The target was a methyltransferase from Geomicrobium sp. JCM 19037, possibly a single domain of the full protein.

Target sequence: MNIAEYLKPGGMMVMSVPNFMHSSVVIPMLEGKWQVNDGGVTKWSHLRHFTPFTVDDLFPSEHFNMRVKTYTQLQQDEKQQAFLQDIQEAGKKHGISVDHLAQLSSMYQIILQVEWLGGEKK

Starting binder, a 94-residue minibinder: MDLEEYARENSVNLQKKRNYDGNPYLRLYMLDPEQGMLKAVMRADGDDAIVDVQYQRPPSKEAEKSLDEFAKIMREAARIVYGDKKIKIRRIRN

The predicted pose of the binder on its target:
């Protein structure tokens, strides 16, 4: 925990983490057009990829309190949005857990405010 | 019904995790149109099942209804996993 060596308990940080479920990742992946580039969610400087559900893995609750988790939105193509809603409906029909796909795919950045609780377990 | 089927039927994202000591716990999410992302953490503690339902700020009346529904879903999920343990639900403001 390198950053833990420099923060006092109660220290806060604010950060953004790209959402790997955003339509700019999902739609090209389904089209077979996955590429790493210099911008957006898939740029190569991003060594780990997170969803709104897995981003908490960066901040184990033994040492961190996630005070705020919210999201930015990026305007989406209406055709893509409709398609993602159709996939969500198909998942429901077949018992595949994508019930929130349309909502999750509209979230662009995950915005976090995280409190350091100290090196001792809370 | 097993836990994974129950989670699926209630649109709950279920993650099986371990803490630093290797002890298992569950991390569960539900998206709510009014409250956003609802989160719960569940673990065994002796004869108890501890269920922490987390929120970020005091809820409005509509948000309290969503939290109440989420807590009911989490209680049943805890019964499925922890069976005969005493379920202790706590609401924790982050």
């Amino acid at each position: 925990m390198n950053i833990a060596e420099y923060l006092k308990p109660g220290g806060m940080m604010v950060m953004s983490v790209p959402n790997f479920m955003h339509s700019s990742v999902v739609i090209p992946m389904l089209e077979g057009k996955w590429q790493v580039n210099d911008g957006g969610v898939t740029k190569w400087s991003h060594l780990r990829h997170f969803t709104p559900f897995t981003v908490d893995d960066l901040f184990p609750s033994e040492h961190f309190n996630m005070r705020v988790k919210t999201y930015t939105q990026l305007q989406q193509d209406e055709k893509q949005q409709a398609f993602l809603q159709d996939i969500q409906e198909a998942g429901k029909k077949h018992g595949i857990s994508v019930d929130h796909l349309a909502q999750l795919s509209s979230m662009y950045q995950i915005i976090l405010q995280v409190e350091w609780l100290g090196g001792e377990k809370k | 019904m097993d836990l994974e089927e129950y989670a699926r039927e209630n649109s709950v994202n279920l993650q099986k995790k371990r803490n630093y000591d290797g002890n298992p716990y569950l991390r569960l999410y539900m998206l709510d149109p009014e409250q956003g992302m609802l989160k719960a953490v569940m673990r065994a503690d002796g004869d108890d099942a501890i269920v922490d339902v987390q929120y970020q700020r005091p809820p409005s009346k509509e948000a309290e209804k969503s939290l109440d529904e989420f807590a009911k879903i989490m209680r049943e999920a805890a019964r499925i996993v922890y069976g005969d343990k005493k379920i202790k639900i706590r609401r924790i403001r982050n």

The site on the target ran from F53 and the helical acids D56 and D57, through a loop bearing S61 and E62, to a strand spanning N65 to K69. It also took in a neighboring patch around H100, Q103 and L104. The starting binder met this surface mainly with its strands and loops.

All structures and changes in binding came from computational prediction rather than laboratory measurement. Each variant was built on the incumbent, the best design up to that point, and compared with it.

## Variant 1: N19->I/R27->G

The swaps N19->I/R27->G sharply reduced predicted binding. On the binder's second strand, R27 had formed a salt bridge with target D57 and a hydrogen bond to the backbone of target F53. N19, on the first strand, had only grazed target E62. The variant could not be placed on the target with confidence. Losing the arginine seemed the likelier cause, although the swaps were not separated.

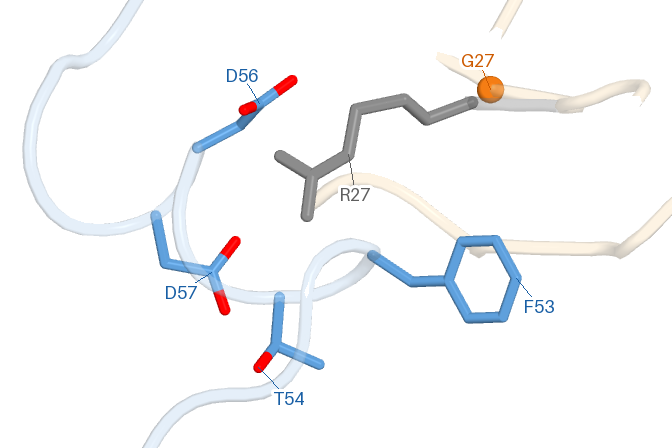
R27->G overlaid on the starting pose near target F53, T54, D56 and D57, with the old side chain gray, the new one orange and target residues blue. Dashes in these pictures mark polar contacts in a single prediction; the discussion ignores those that don't recur across predictions.

## Variant 2: N19->T

With N19->T, predicted binding was essentially unchanged. Threonine, like asparagine, only brushed target E62, suggesting that this position contributed little. Nearby, binder Y20 lost its packing on target E62 and H63, and binder D21 lost its salt bridge to target K121, at no evident cost. The starting design remained the incumbent.

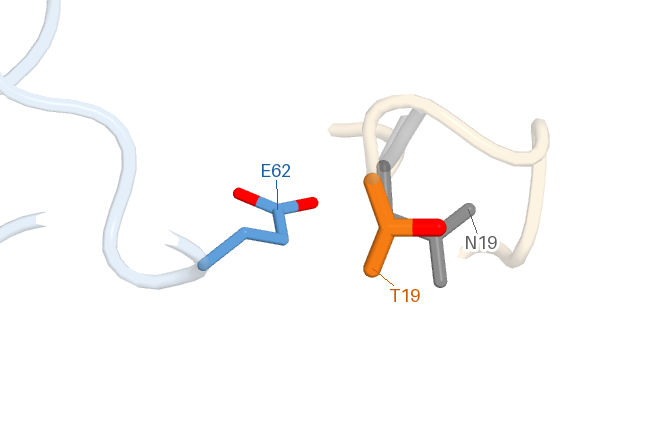
N19->T beside target E62.

## Variant 3: D21->E/R27->K

The pair D21->E/R27->K underperformed in silico. Binder D21, in a loop, had paired with target K121, and R27 with target D57. Both swaps preserved charge, yet no reliable binding pose emerged. Lysine lacks arginine's broad, hydrogen-bonding guanidinium group, which may have mattered, but the longer acid at position 21 could not be ruled out here.

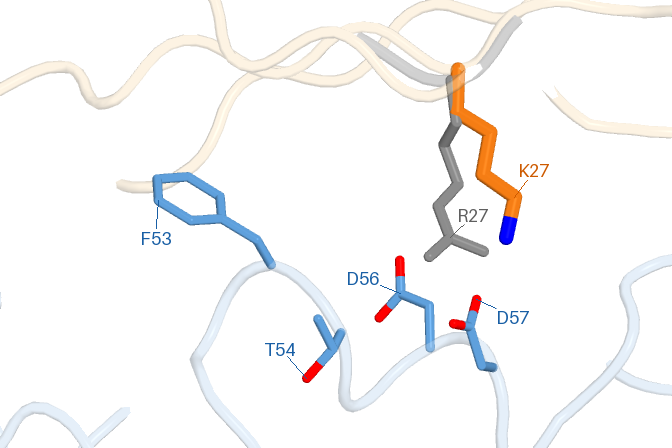
R27->K with target F53, T54, D56 and D57.

## Variant 4: Y20->R/Y29->M

Predicted affinity increased with Y20->R/Y29->M, which became the incumbent. In the binder loop, Y20 had rested on target P60, E62 and H63, whereas arginine only skimmed the latter two. On the second strand, Y29 had packed against target F53 and hydrogen-bonded to target D56, and methionine packed against both.

A flexible, nonpolar side chain may have fitted better beside the phenylalanine, and arginine may have suited the acidic surroundings. Neither could be credited alone, and the contacts gave no clear reason for the gain: binder Q15's packing on target F53 and binder D21's salt bridge also disappeared.

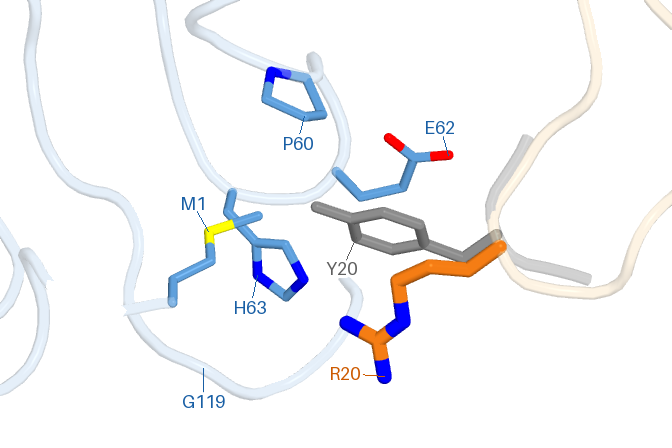
Y20->R with target M1, P60, E62, H63 and G119.

## Variant 5: Q56->L/N94->L

The predicted effect of Q56->L/N94->L was negative. Binder Q56, in a loop, and the terminal N94 had hydrogen-bonded to the backbone of target R67 and M66, respectively. L56 packed on target R67 and V68, while L94 made only glancing contact with that strand. Exposed backbone favors polar partners, which leucine's side chain cannot supply. Binder R27 also lost its hydrogen bond to target F53.

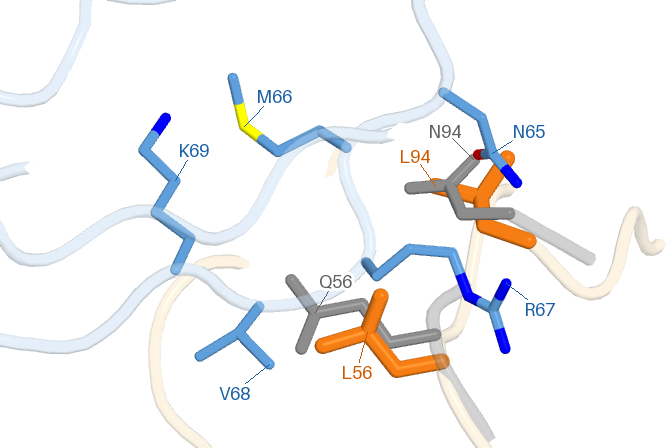
Q56->L/N94->L along target N65, M66, R67, V68 and K69.

## Variant 6: R27->S

On its own, R27->S was expected to hurt binding. Serine made no lasting contact with the target, giving up the salt bridge to D57 and the hydrogen bond to the F53 backbone. Binder R20 gained packing and a backbone hydrogen bond with target E62, but these did not compensate. A short, neutral side chain apparently could not do the arginine's job.

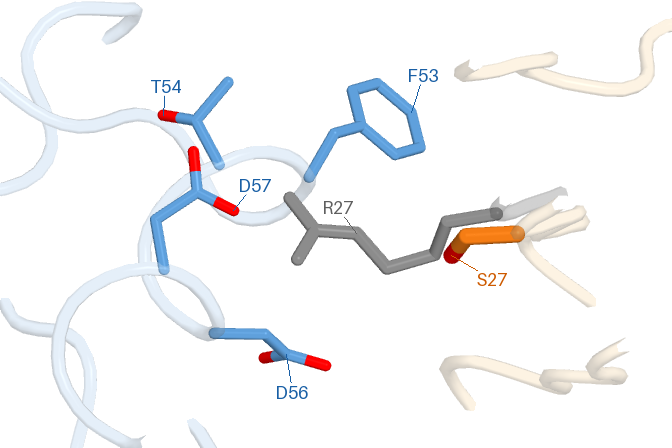
R27->S near target F53, T54, D56 and D57.

## Variant 7: R27->I

Predicted affinity decreased with R27->I. Isoleucine suits a strand and is bulkier than serine, but it too failed to engage the target consistently. Binder Q56 picked up packing and a hydrogen bond with target K69, without making up the loss. The acidic patch seemed to need a long, charged partner more than nonpolar bulk.

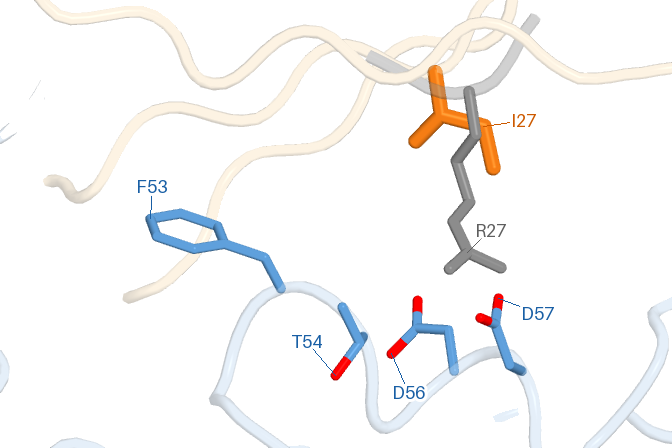
R27->I near target F53, T54, D56 and D57.

## Variant 8: V41->E

The single swap V41->E improved predicted binding and was carried forward. Valine, on the binder's third strand, had made no persistent target contact. Glutamate reached target S61 and formed a hydrogen bond, plausibly because it was longer and offered an acceptor to the serine.

Other binder residues shifted too. N19 hydrogen-bonded to target E62, Q56 hydrogen-bonded to the target K69 backbone, and R27 traded its bond to target F53 for packing on target D56.

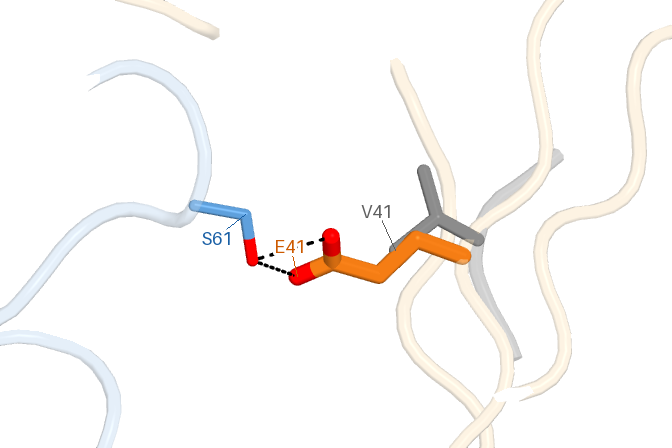
V41->E beside target S61.

## Variant 9: M29->Y/E41->V

Restoring two starting residues with M29->Y/E41->V had a strongly negative predicted effect. Tyrosine again packed on target F53 and hydrogen-bonded to target D56, while valine gave up the bond to target S61. Binder R8 and N19 also lost hydrogen bonds, to target G95 and E62. Removing the glutamate probably explained part of the drop. Its size hinted that methionine had been useful too, since R20 was still present.

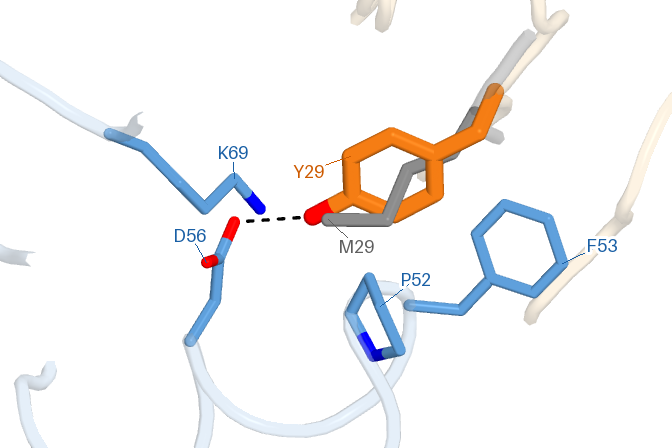
M29->Y with target P52, F53, D56 and K69.

## Variant 10: M30->K/Y55->I

The M30->K/Y55->I variant outperformed the incumbent in silico and replaced it. Neither methionine nor lysine at position 30, on the binder's second strand, held a target contact. On the fourth strand, Y55 had made no stable contact either, and isoleucine merely grazed target R67.

These direct contacts did not explain the gain. Elsewhere, binder P33 gained packing on target H100 and a backbone hydrogen bond to target Q103, and binder M37 packed on target K69, while a few other contacts faded. The swaps may together have adjusted how the sheet sat on the target.

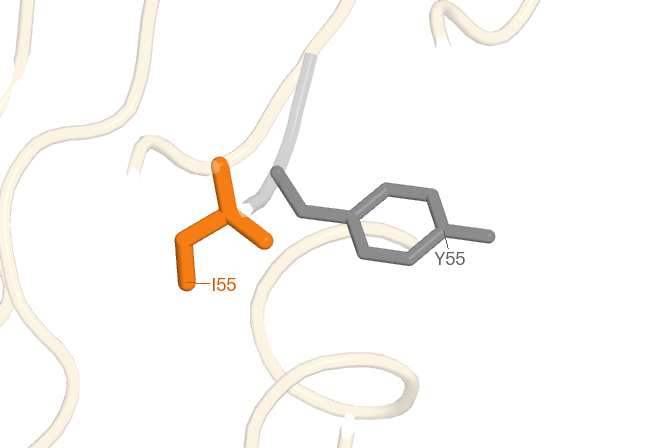
Y55->I, with no target residue close enough to be drawn.

## Variant 11: N13->W

N13->W left predicted affinity about where it was and was not kept. Asparagine, on the binder's first strand, had packed on target F53, and tryptophan extended that contact to target T54. Binder R27 regained its hydrogen bond to the F53 backbone as binder Q15 lost its own. The extra aromatic surface brought no apparent net benefit.

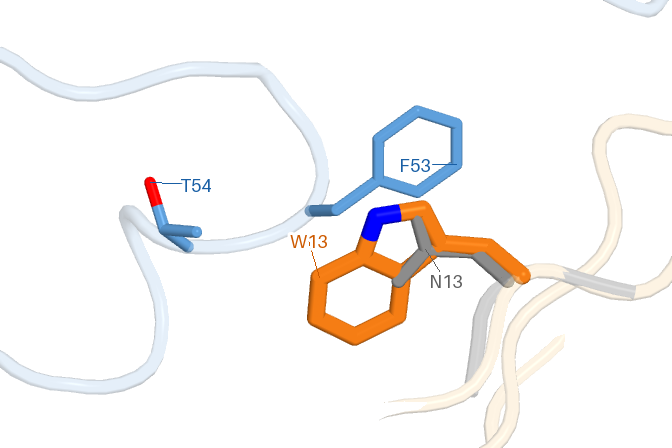
N13->W against target F53 and T54.

## Variant 12: R27->V/K39->E

Predicted binding was reduced by R27->V/K39->E. Binder R27 and K39, on neighboring strands, had formed salt bridges with target D57 and D56, respectively. Neither replacement kept a steady hold on the target. Valine removed a positive charge and glutamate reversed another, a poor match for the aspartates. Since losing R27 had already been costly, the share due to K39 was unclear.

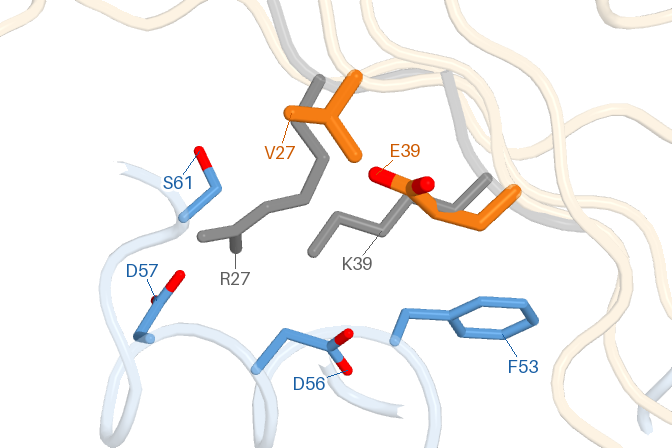
R27->V/K39->E near target F53, D56, D57 and S61.

## Variant 13: N94->H

The predicted effect of N94->H was neutral, so the incumbent stood. The binder's terminal asparagine had packed on target R67 and bonded to it through its own backbone. Histidine kept those interactions and added a further hydrogen bond to R67. A flexible chain end may gain little from an extra bond that competes with water.

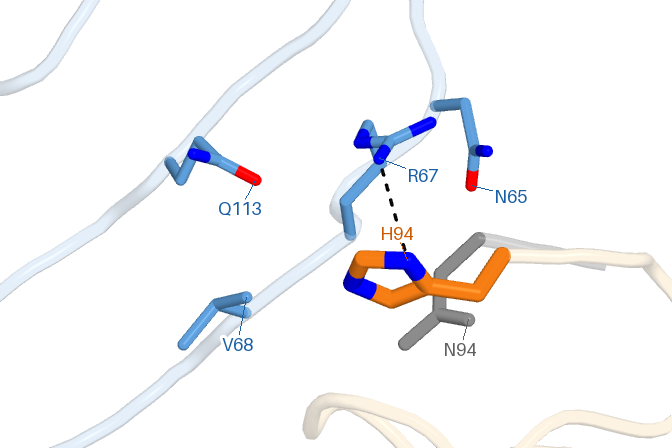
N94->H with target N65, R67, V68 and Q113.

## Variant 14: R27->Y/Q56->V

Together, R27->Y/Q56->V lowered predicted affinity. Tyrosine hydrogen-bonded to target D56 and packed on it, but could not replace the salt bridge to target D57. Binder K39 lost its own salt bridge as well. At binder position 56, valine kept the backbone pairing with target K69 and packed along M66 to K69, but lacked glutamine's side-chain hydrogen bonds to target D56 and K69. Either swap could have caused the decline, as each removed polar interactions.

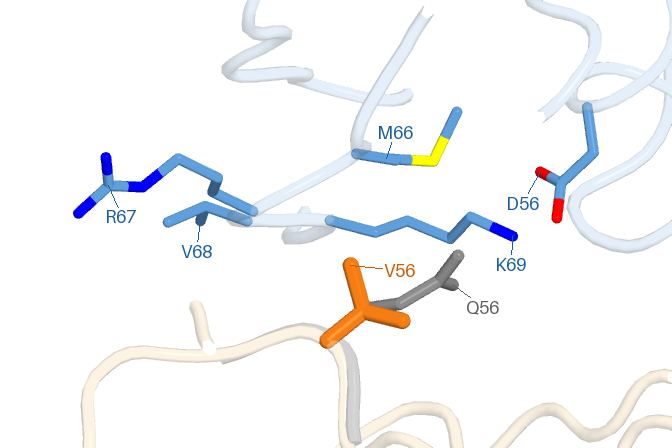
Q56->V with target D56, M66, R67, V68 and K69.

## Variant 15: L31->Y/R93->A

L31->Y/R93->A performed on a par with the incumbent in silico and was set aside. Leucine, on the binder's second strand, had packed on target H100, Q103 and L104. Tyrosine also reached target F53 and M107 and hydrogen-bonded to Q103, but binder P33 and M37 lost contacts, perhaps offsetting this. Near the binder's end, alanine preserved R93's bond to target N65, which came from the backbone and needed no particular side chain.

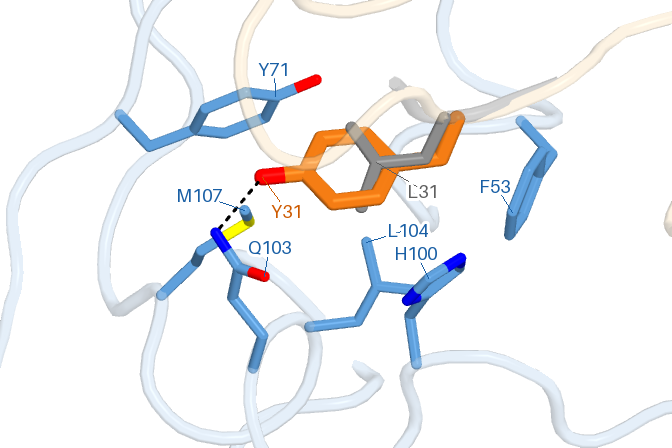
L31->Y among target F53, Y71, H100, Q103, L104 and M107.

## Variant 16: D21->E

D21->E was expected neither to help nor to hurt, and it was not adopted. Either acid in this binder loop formed a salt bridge with target K121. That tolerance pointed to R27->K as the likelier problem in variant 3, although the surrounding design had changed since then.

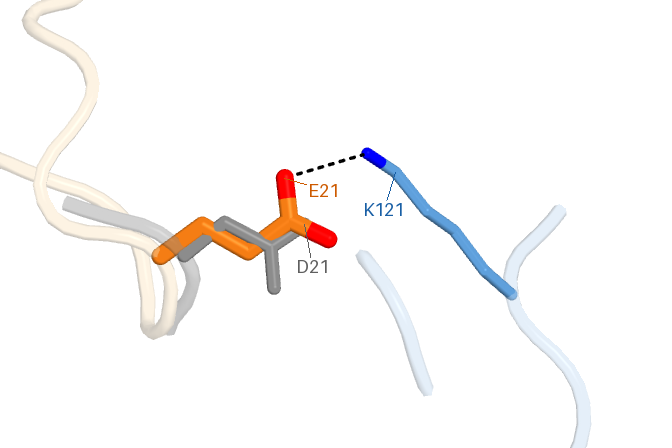
D21->E beside target K121.

## Variant 17: P58->M

Predicted binding held level with P58->M, leaving the incumbent in place. Proline and methionine both packed on target V68 from a binder loop. The longer side chain found no new partner, so a modest nonpolar contact appeared sufficient.

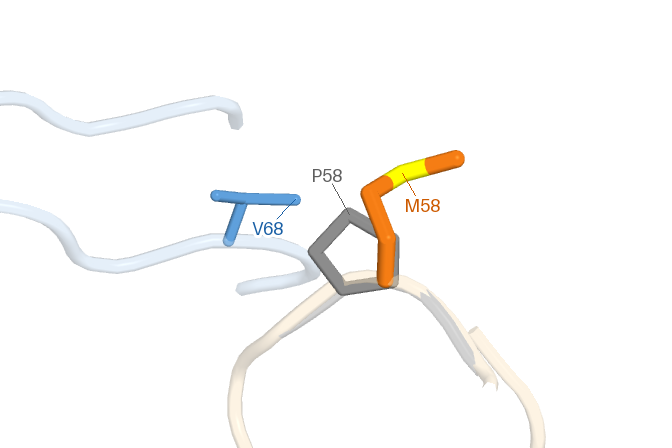
P58->M against target V68.

## The final design

The best design overall was variant 10, which carried Y20->R/Y29->M/M30->K/V41->E/Y55->I. Its predicted binding was greatly improved over the start, and its interface was modelled with confidence.

Final sequence: MDLEEYARENSVNLQKKRNRDGNPYLRLMKLDPEQGMLKAEMRADGDDAIVDVQIQRPPSKEAEKSLDEFAKIMREAARIVYGDKKIKIRRIRN

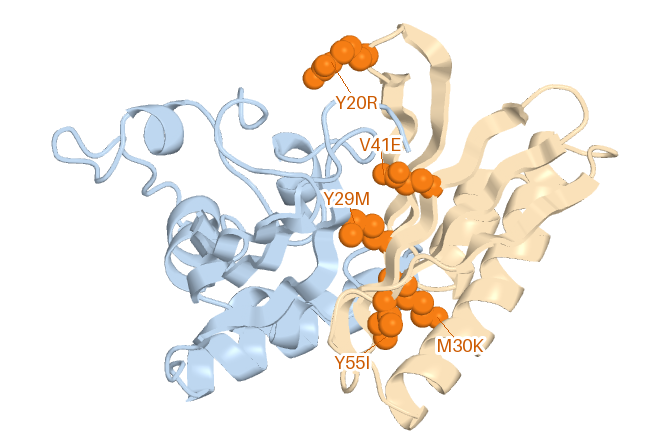
The final complex, with the target pale blue, the binder pale orange and side chains that differ from the start shown as orange spheres.

## What the target favored

The predictions most consistently favored arginine at binder position 27, facing target D57. Every variant that replaced it fared worse, even one with lysine. Beside it, binder K17 and K39 supplied further positive charge to target D57 and D56. Glutamate at position 41, reaching target S61, was the one swap that improved predicted binding by itself.

In the best model, binder M29 and M37 gave target F53 flexible nonpolar partners, while L31 and P33 covered the patch around target H100. Along the target strand from N65 to K69, binder Q54 and Q56 offered polar side chains, and R57, R93 and N94 bonded through their backbones. K30 and I55 helped as a pair, probably indirectly.

The predictions argued against removing positive charge opposite the aspartates and, less firmly, against nonpolar replacements for binder Q56, which were only tried alongside other swaps. Larger side chains at positions 13, 31, 58 and 94 brought no clear predicted gain, even when they added contacts.